# Substitutions in a minibinder against thioredoxin

The target is thioredoxin from Actinomycetes.

Target sequence: MASITLDEANFESTVTSGGIVLVDFWAEWCGPCKRFGPIFEDASGKNEDIVFGKVDTESALDLATQLQIQAIPTLMAFKDGKLLFRNSGALNAAQLDSLISQVREYEPGKDEND

Starting binder sequence: SEKNRRYRQRLILIANGNKEMIELVNKAFEKEPSEEFYKKLDKVFEKYKDKDSDKDWEEQAKELLKLLKEYLKEN

Folding the sequences together gives this model.
């Protein structure tokens, strides 16, 4: 599944919809974002059960301000509406894959071995 | 203004969590900056528009911090 655009209108409903949601905060003039963007997009095609959302901090200025985004790229990971990960910096593909695996295994109550 | 808000946010994001730089950005943009200052900022943005490395990002921030300090010293 390709990434979707998030803004003030759909951010909250998307990240609280259930399941796993990853959010990439970016801007077109951001060099490091240009390196992370393709990695994020590639992961979206490999993980079609996960919602990959992108927030353009230029077009969603109020949202970025509300969330106190003070560095880009910033990656957030939500599972069932709970923020599990928030950090700035461009992850490489292995680091993003590792994060996704950790998020999938979070939630002990959903763990079939319980 | 919209221009003020957009330049301010861009500088905050380039500051990459540097609290000193973020504070100077906020001070410089408490009122509408001069057109000369905007032009100086634009020159730095243009210099780095096609430079994607982490080092280039850091160097852009350093140049912008210098401009912020110079502007606030004069105003």
């Amino acid at each position: 599944m390709a990434s979707i655009t998030l803004d003030e209108a759909n951010f909250e409903s998307t990240v609280t919809s259930g399941g796993i949601v990853l959010v990439d905060f970016w801007a077109e003039w951001c060099g490091p974002c240009k390196r992370f963007g393709p990695i994020f997009e590639d992961a979206s095609g490999k993980n079609e059960d996960i919602v990959f959302g992108k927030v353009d901090t230029e077009s969603a200025l109020d949202l970025a301000t509300q969330l106190q985004i003070q560095a880009i790229p910033t990656l957030m990971a939500f599972k069932d509406g709970k923020l599990l990960f928030r950090n700035s910096g461009a992850l490489n593909a292995a680091q993003l894959d590792s994060l996704i695996s950790q998020v999938r295994e979070y939630e002990p109550g959903k763990d079939e071995n319980d | 203004s919209e221009k003020n808000r957009r330049y301010r946010q861009r500088l905050i994001l380039i500051a990459n969590g540097n609290k000193e730089m973020i504070e100077l950005v906020n001070k410089a943009f408490e009122k509408e900056p001069s057109e000369e200052f905007y032009k100086k900022l634009d020159k730095v943005f243009e210099k780095y528009k096609d430079k994607d490395s982490d080092k280039d990002w850091e160097e852009q921030a350093k140049e912008l911090l210098k401009l912020l300090k110079e502007y606030l010293k004069e105003n």

Every structure and outcome here is a computed prediction, with no laboratory measurement behind it.

## Step 1: I to M at position 14

Predicted result against the starting design: equivalent. The binder's I14, in helix 1, lies against the target's W29, and methionine does the same. Either nonpolar side chain seems adequate beside this aromatic ring. The starting design remains the running best.

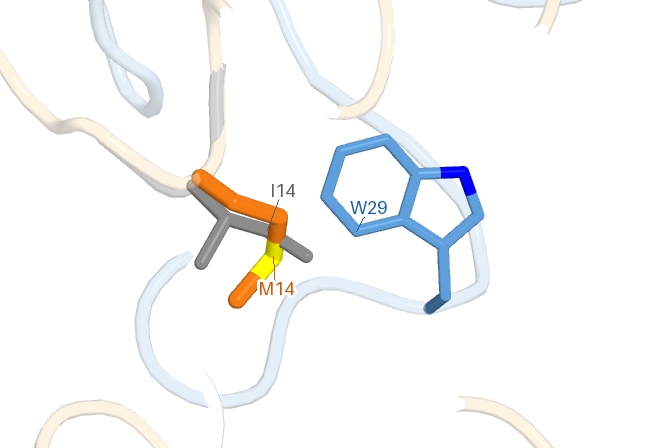
I to M at binder position 14 beside the target's W29, with the old side chain gray, the new one orange and target residues blue. Here and below, any dashes link polar atoms that lie close in one sampled model; some don't hold up in repeat predictions, and the text doesn't count them.

## Step 2: G to K at position 17

In the prediction, this variant seems to bind more strongly than the running best. Glycine in this binder loop makes a backbone-to-backbone hydrogen bond with the target's Q70. Lysine instead rests against the target's A71 and hydrogen-bonds to S88, so a long side chain with a polar tip may help by reaching surface that glycine cannot. K17 is carried forward.

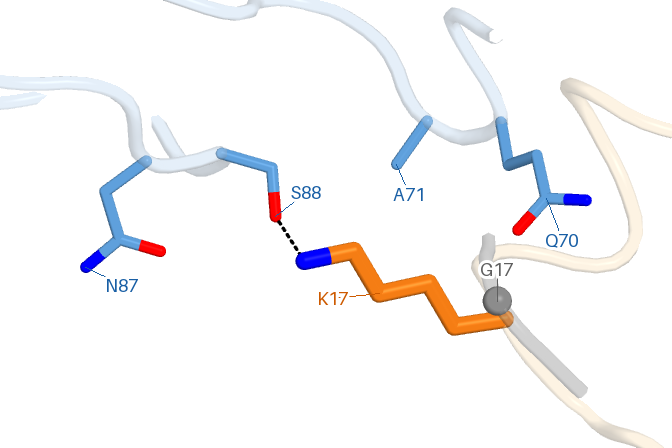
G to K at binder position 17, with the target's Q70, A71, N87 and S88.

## Step 3: Q to R at position 9

This variant is predicted to bind less strongly. The binder's Q9, in helix 1, touches the target's L61 and hydrogen-bonds to the backbone of I69. Arginine keeps both contacts and adds a bond to the target's A64 backbone, but the binder's I12 comes away from the target's Q70. The longer side chain may gain its bond at the expense of nearby packing. Q9 stays.

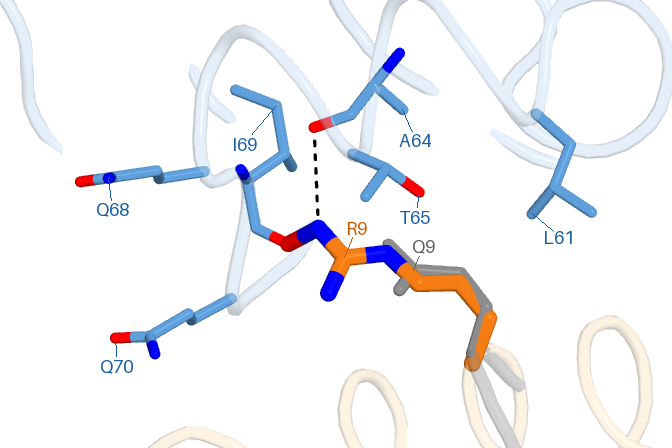
Q to R at binder position 9, with target residues including L61, A64, I69 and Q70.

## Step 4: R to E at position 6

The variant behaves as a weaker binder in the model. From helix 1, the binder's R6 forms a salt bridge with the target's E58 and a hydrogen bond to its backbone. Glutamate makes neither and only grazes the target's L61. Losing this charge pairing is the likely cost, and R6 is retained.

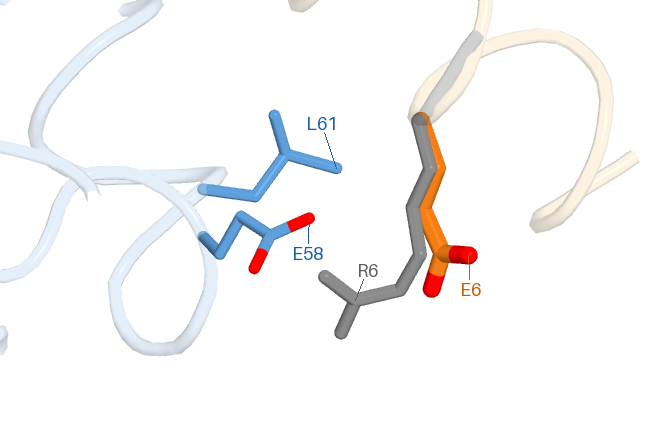
R to E at binder position 6, with the target's E58 and L61.

## Step 5: N to H at position 16

The computed verdict is a loss. The binder's N16, a loop residue, only brushes the target's Q70 and A71, whereas histidine presses against A71. Closer contact need not be favorable, and the ring may be too bulky here. N16 stays.

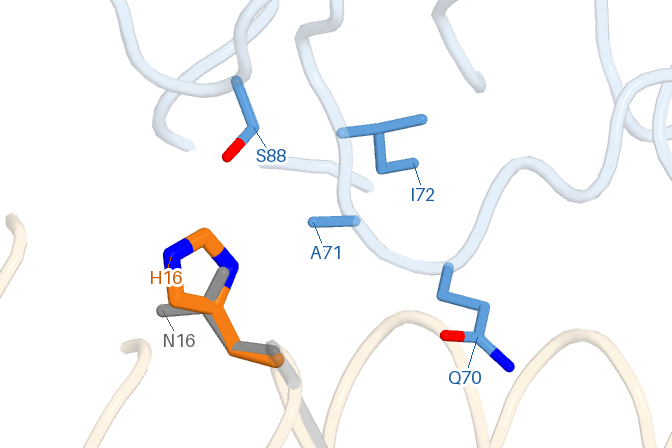
N to H at binder position 16, with the target's Q70, A71, I72 and S88.

## Step 6: R to A at position 6

Predicted result against the running best: worse. Like glutamate, alanine gives up both bonds to the target's E58 and makes only slight contact with L61. Since a neutral replacement also suffers, charge repulsion is not needed to explain step 4. Arginine's own interactions appear to matter, and the binder keeps R6.

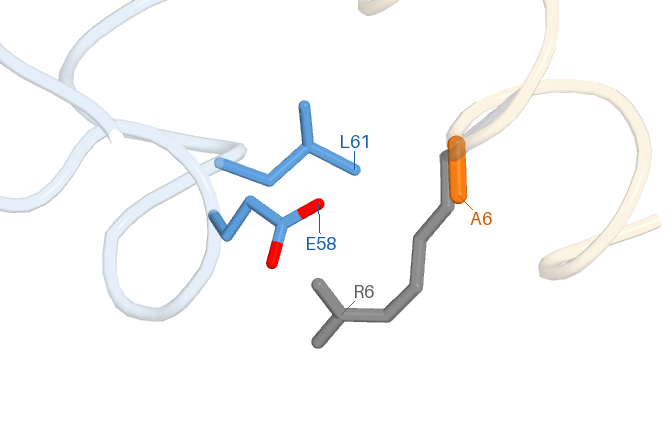
R to A at binder position 6, with the target's E58 and L61.

## Step 7: I to F at position 12

Modelled binding seems weaker than that of the running best. The binder's I12, in helix 1, sits against the target's Q70, which phenylalanine hardly reaches. The binder's Q9 also loses its hydrogen bond to the target's I69 backbone. A flat ring apparently fits less well than a compact, branched side chain, so I12 remains.

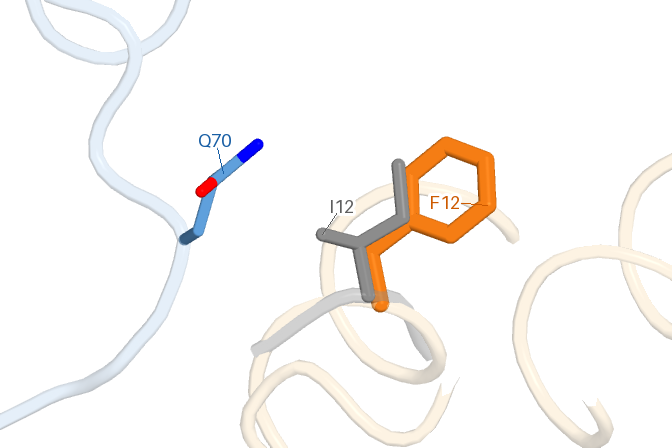
I to F at binder position 12, beside the target's Q70.

## Step 8: N to W at position 16

This variant is expected to bind far less strongly. Where asparagine skims the target's Q70 and A71, tryptophan lies against A71, I72 and G89. The larger ring costs more than histidine did, which suggests that this binder loop cannot take bulk without straining the fit. N16 is kept.

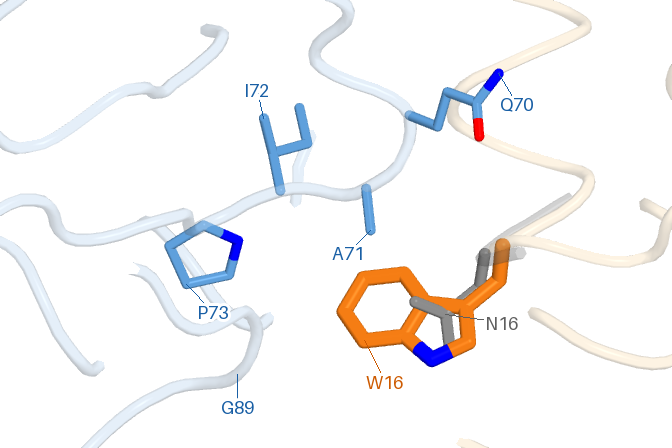
N to W at binder position 16, with the target's Q70, A71, I72, P73 and G89.

## Step 9: R to P at position 10

In the model, the variant behaves as a severely compromised binder. The binder's R10 rests on the target's W29, but with proline the complex cannot be placed reliably, so its contacts are unknown. Proline lacks the backbone NH that a helix needs and may distort helix 1, besides removing arginine's packing. R10 stays.

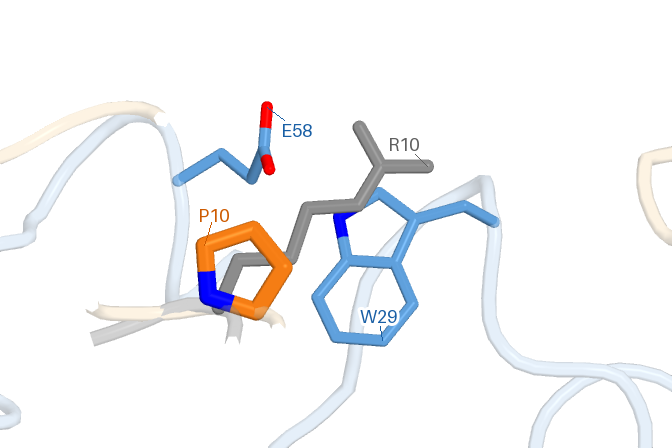
R to P at binder position 10, with the target's W29 and E58.

## Step 10: W to F at position 57

The computed verdict is neutral. The binder's W57, in helix 4, covers the target's W29, C30 and P32, and phenylalanine meets the same residues. The backbone of the binder's D52 loses a hydrogen bond to the target's R35 without evident cost. Either aromatic ring seems to suit this nonpolar patch, and the running best keeps W57.

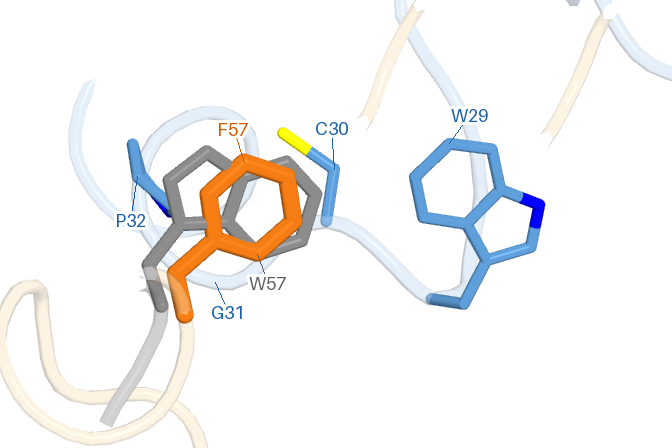
W to F at binder position 57, with the target's W29, C30, G31 and P32.

## Step 11: D to F at position 54

Predicted result against the running best: much worse. The binder's D54, in helix 4, forms a salt bridge with the target's R35. Phenylalanine trades this for contact with the target's P32. The nonpolar contact appears a poor substitute for the charge pair, although the added bulk may also contribute. D54 is retained.

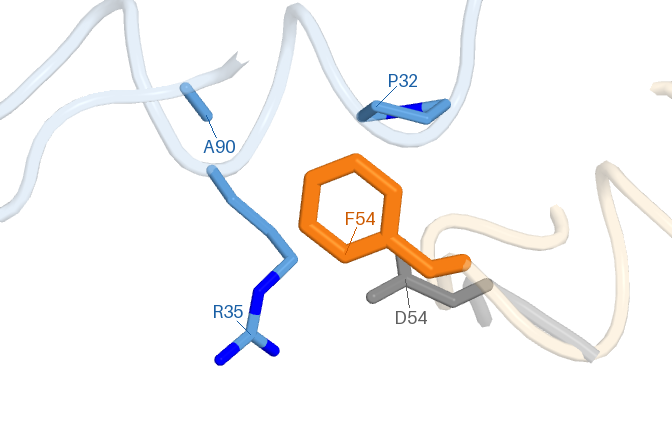
D to F at binder position 54, with the target's P32, R35 and A90.

## Step 12: L to W at position 13

The prediction suggests weaker binding than the running best. From helix 1, the binder's L13 nestles among the target's W29, I69, Q70, A71 and I72. Tryptophan keeps these, adds T57, L61 and A64, and hydrogen-bonds to the I69 backbone. However, the binder's Q9 loses its own bond to that backbone, and I12 parts from the target's Q70. The large ring seems to displace its neighbors, so L13 stays.

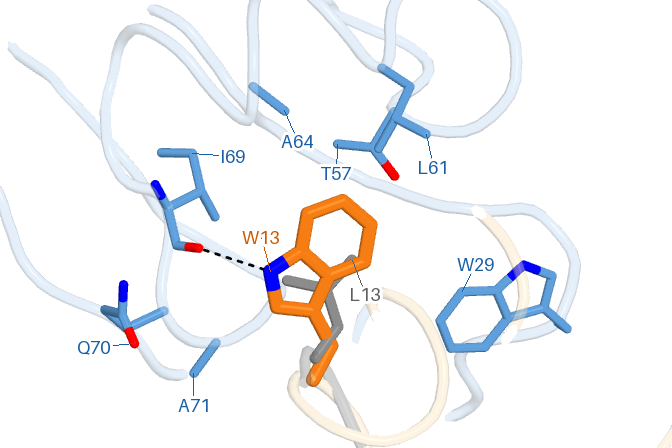
L to W at binder position 13, with target residues including W29, L61, I69 and Q70.

## Step 13: V to A at position 25

This variant is predicted to bind more strongly. Neither valine nor alanine at this site in binder helix 2 makes lasting contact with the target. Elsewhere, the binder's L13 gains contact with the target's T57, and the binder's I22 settles against the target's Q70, as it does in the starting design. The smaller side chain may act indirectly, by changing how the binder's helices sit together. A25 joins K17 in the running best.

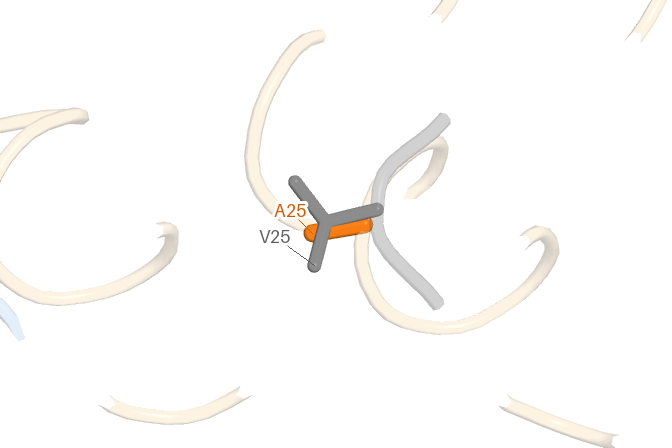
V to A at binder position 25, with no target residue close enough to be drawn.

## Step 14: N to D at position 16

The variant behaves like the running best in the model. Both asparagine and aspartate lightly touch the target's Q70, A71 and S88. Aspartate changes the charge while preserving the size, so alongside histidine and tryptophan it suggests that bulk matters more than charge here. The binder keeps N16.

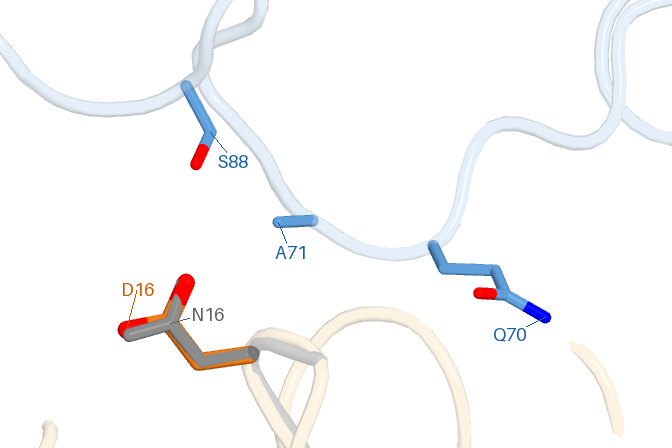
N to D at binder position 16, with the target's Q70, A71 and S88.

## Step 15: I to F at position 12, with A25 present

The computed verdict is a large loss. Phenylalanine again makes only glancing contact with the target's Q70, where isoleucine fits closely. The binder's L13 also leaves the target's T57. The binder's K17, which in the running best now touches the target's Q70 and shares a backbone hydrogen bond with it, loses both interactions. As in step 7, the ring seems to unsettle neighboring contacts, and I12 stays.

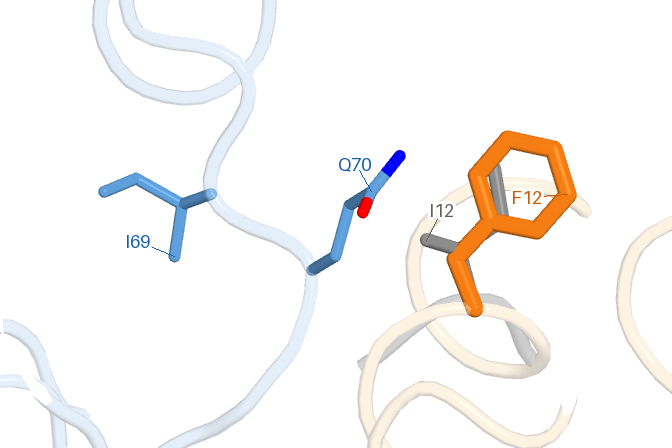
I to F at binder position 12, with the target's I69 and Q70.

## Step 16: I to W at position 14

Predicted result against the running best: far worse. The binder's I14 lies on the target's W29, but the tryptophan variant yields no dependable arrangement of the complex, so contacts cannot explain the loss. Since methionine is tolerated, the site may accept a moderate nonpolar side chain but lack room for a double ring. I14 remains.

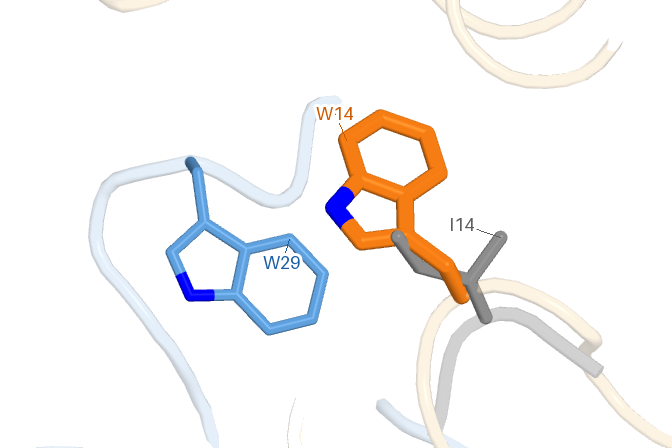
I to W at binder position 14, beside the target's W29.

## Step 17: A to S at position 15

In the prediction, this variant seems to bind more strongly than the running best. The binder's A15, in helix 1, has no persistent contact with the target, while serine just reaches the target's Q70. So faint a contact does not by itself explain the gain. S15 is carried forward.

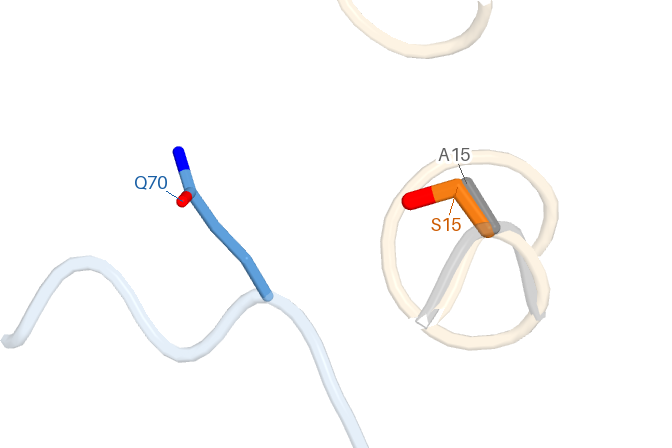
A to S at binder position 15, beside the target's Q70.

## The resulting design

The best design overall carries A to S at position 15, G to K at position 17 and V to A at position 25. It is predicted to bind far better than the starting design, and its interface is modelled with confidence.

Final binder sequence: SEKNRRYRQRLILISNKNKEMIELANKAFEKEPSEEFYKKLDKVFEKYKDKDSDKDWEEQAKELLKLLKEYLKEN

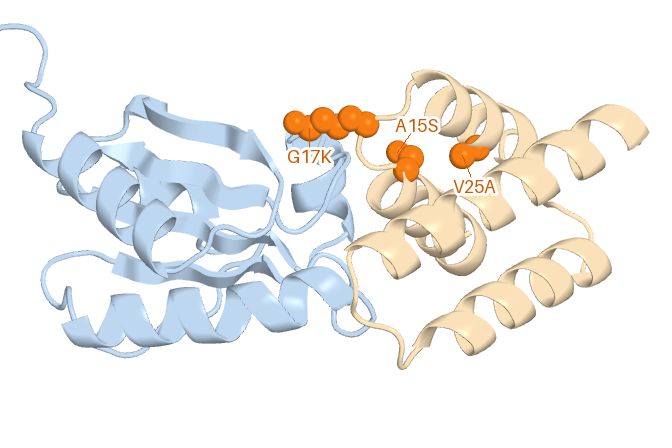
The whole final complex, with the target pale blue, the binder pale orange and the side chains that differ from the start as orange spheres.

## What this target wants from a binder

The predictions favor moderate nonpolar side chains on binder helix 1. L13 sits between the target's W29 and the loop from I69 to I72, I12 meets Q70, and isoleucine or methionine at position 14 covers W29, which the binder's R10 also touches. From helix 4, tryptophan or phenylalanine at position 57 suits the target's W29, C30 and P32.

Around this core, the predictions favor specific polar partners: binder R6 for the target's E58, binder D54 for the target's R35, and binder Q9 for the target's I69 backbone. Salt bridges from binder R5 to target D62 and from binder D52 to target K34 are also modelled, but neither position is varied.

Lysine is preferred to glycine at binder position 17. In the final model it lies against the target's Q70 and A71 and makes the backbone bond to Q70, without the earlier bond to S88. Position 16 favors a small polar residue, while S15 and A25 help with little or no direct contact.

The predictions disfavor aromatic rings at binder positions 12, 13, 14, 16 and 54, arginine at 9, proline at 10, and giving up R6. A side chain that touches more of the target can still lower predicted binding, so each new contact has to be weighed against what its neighbors lose.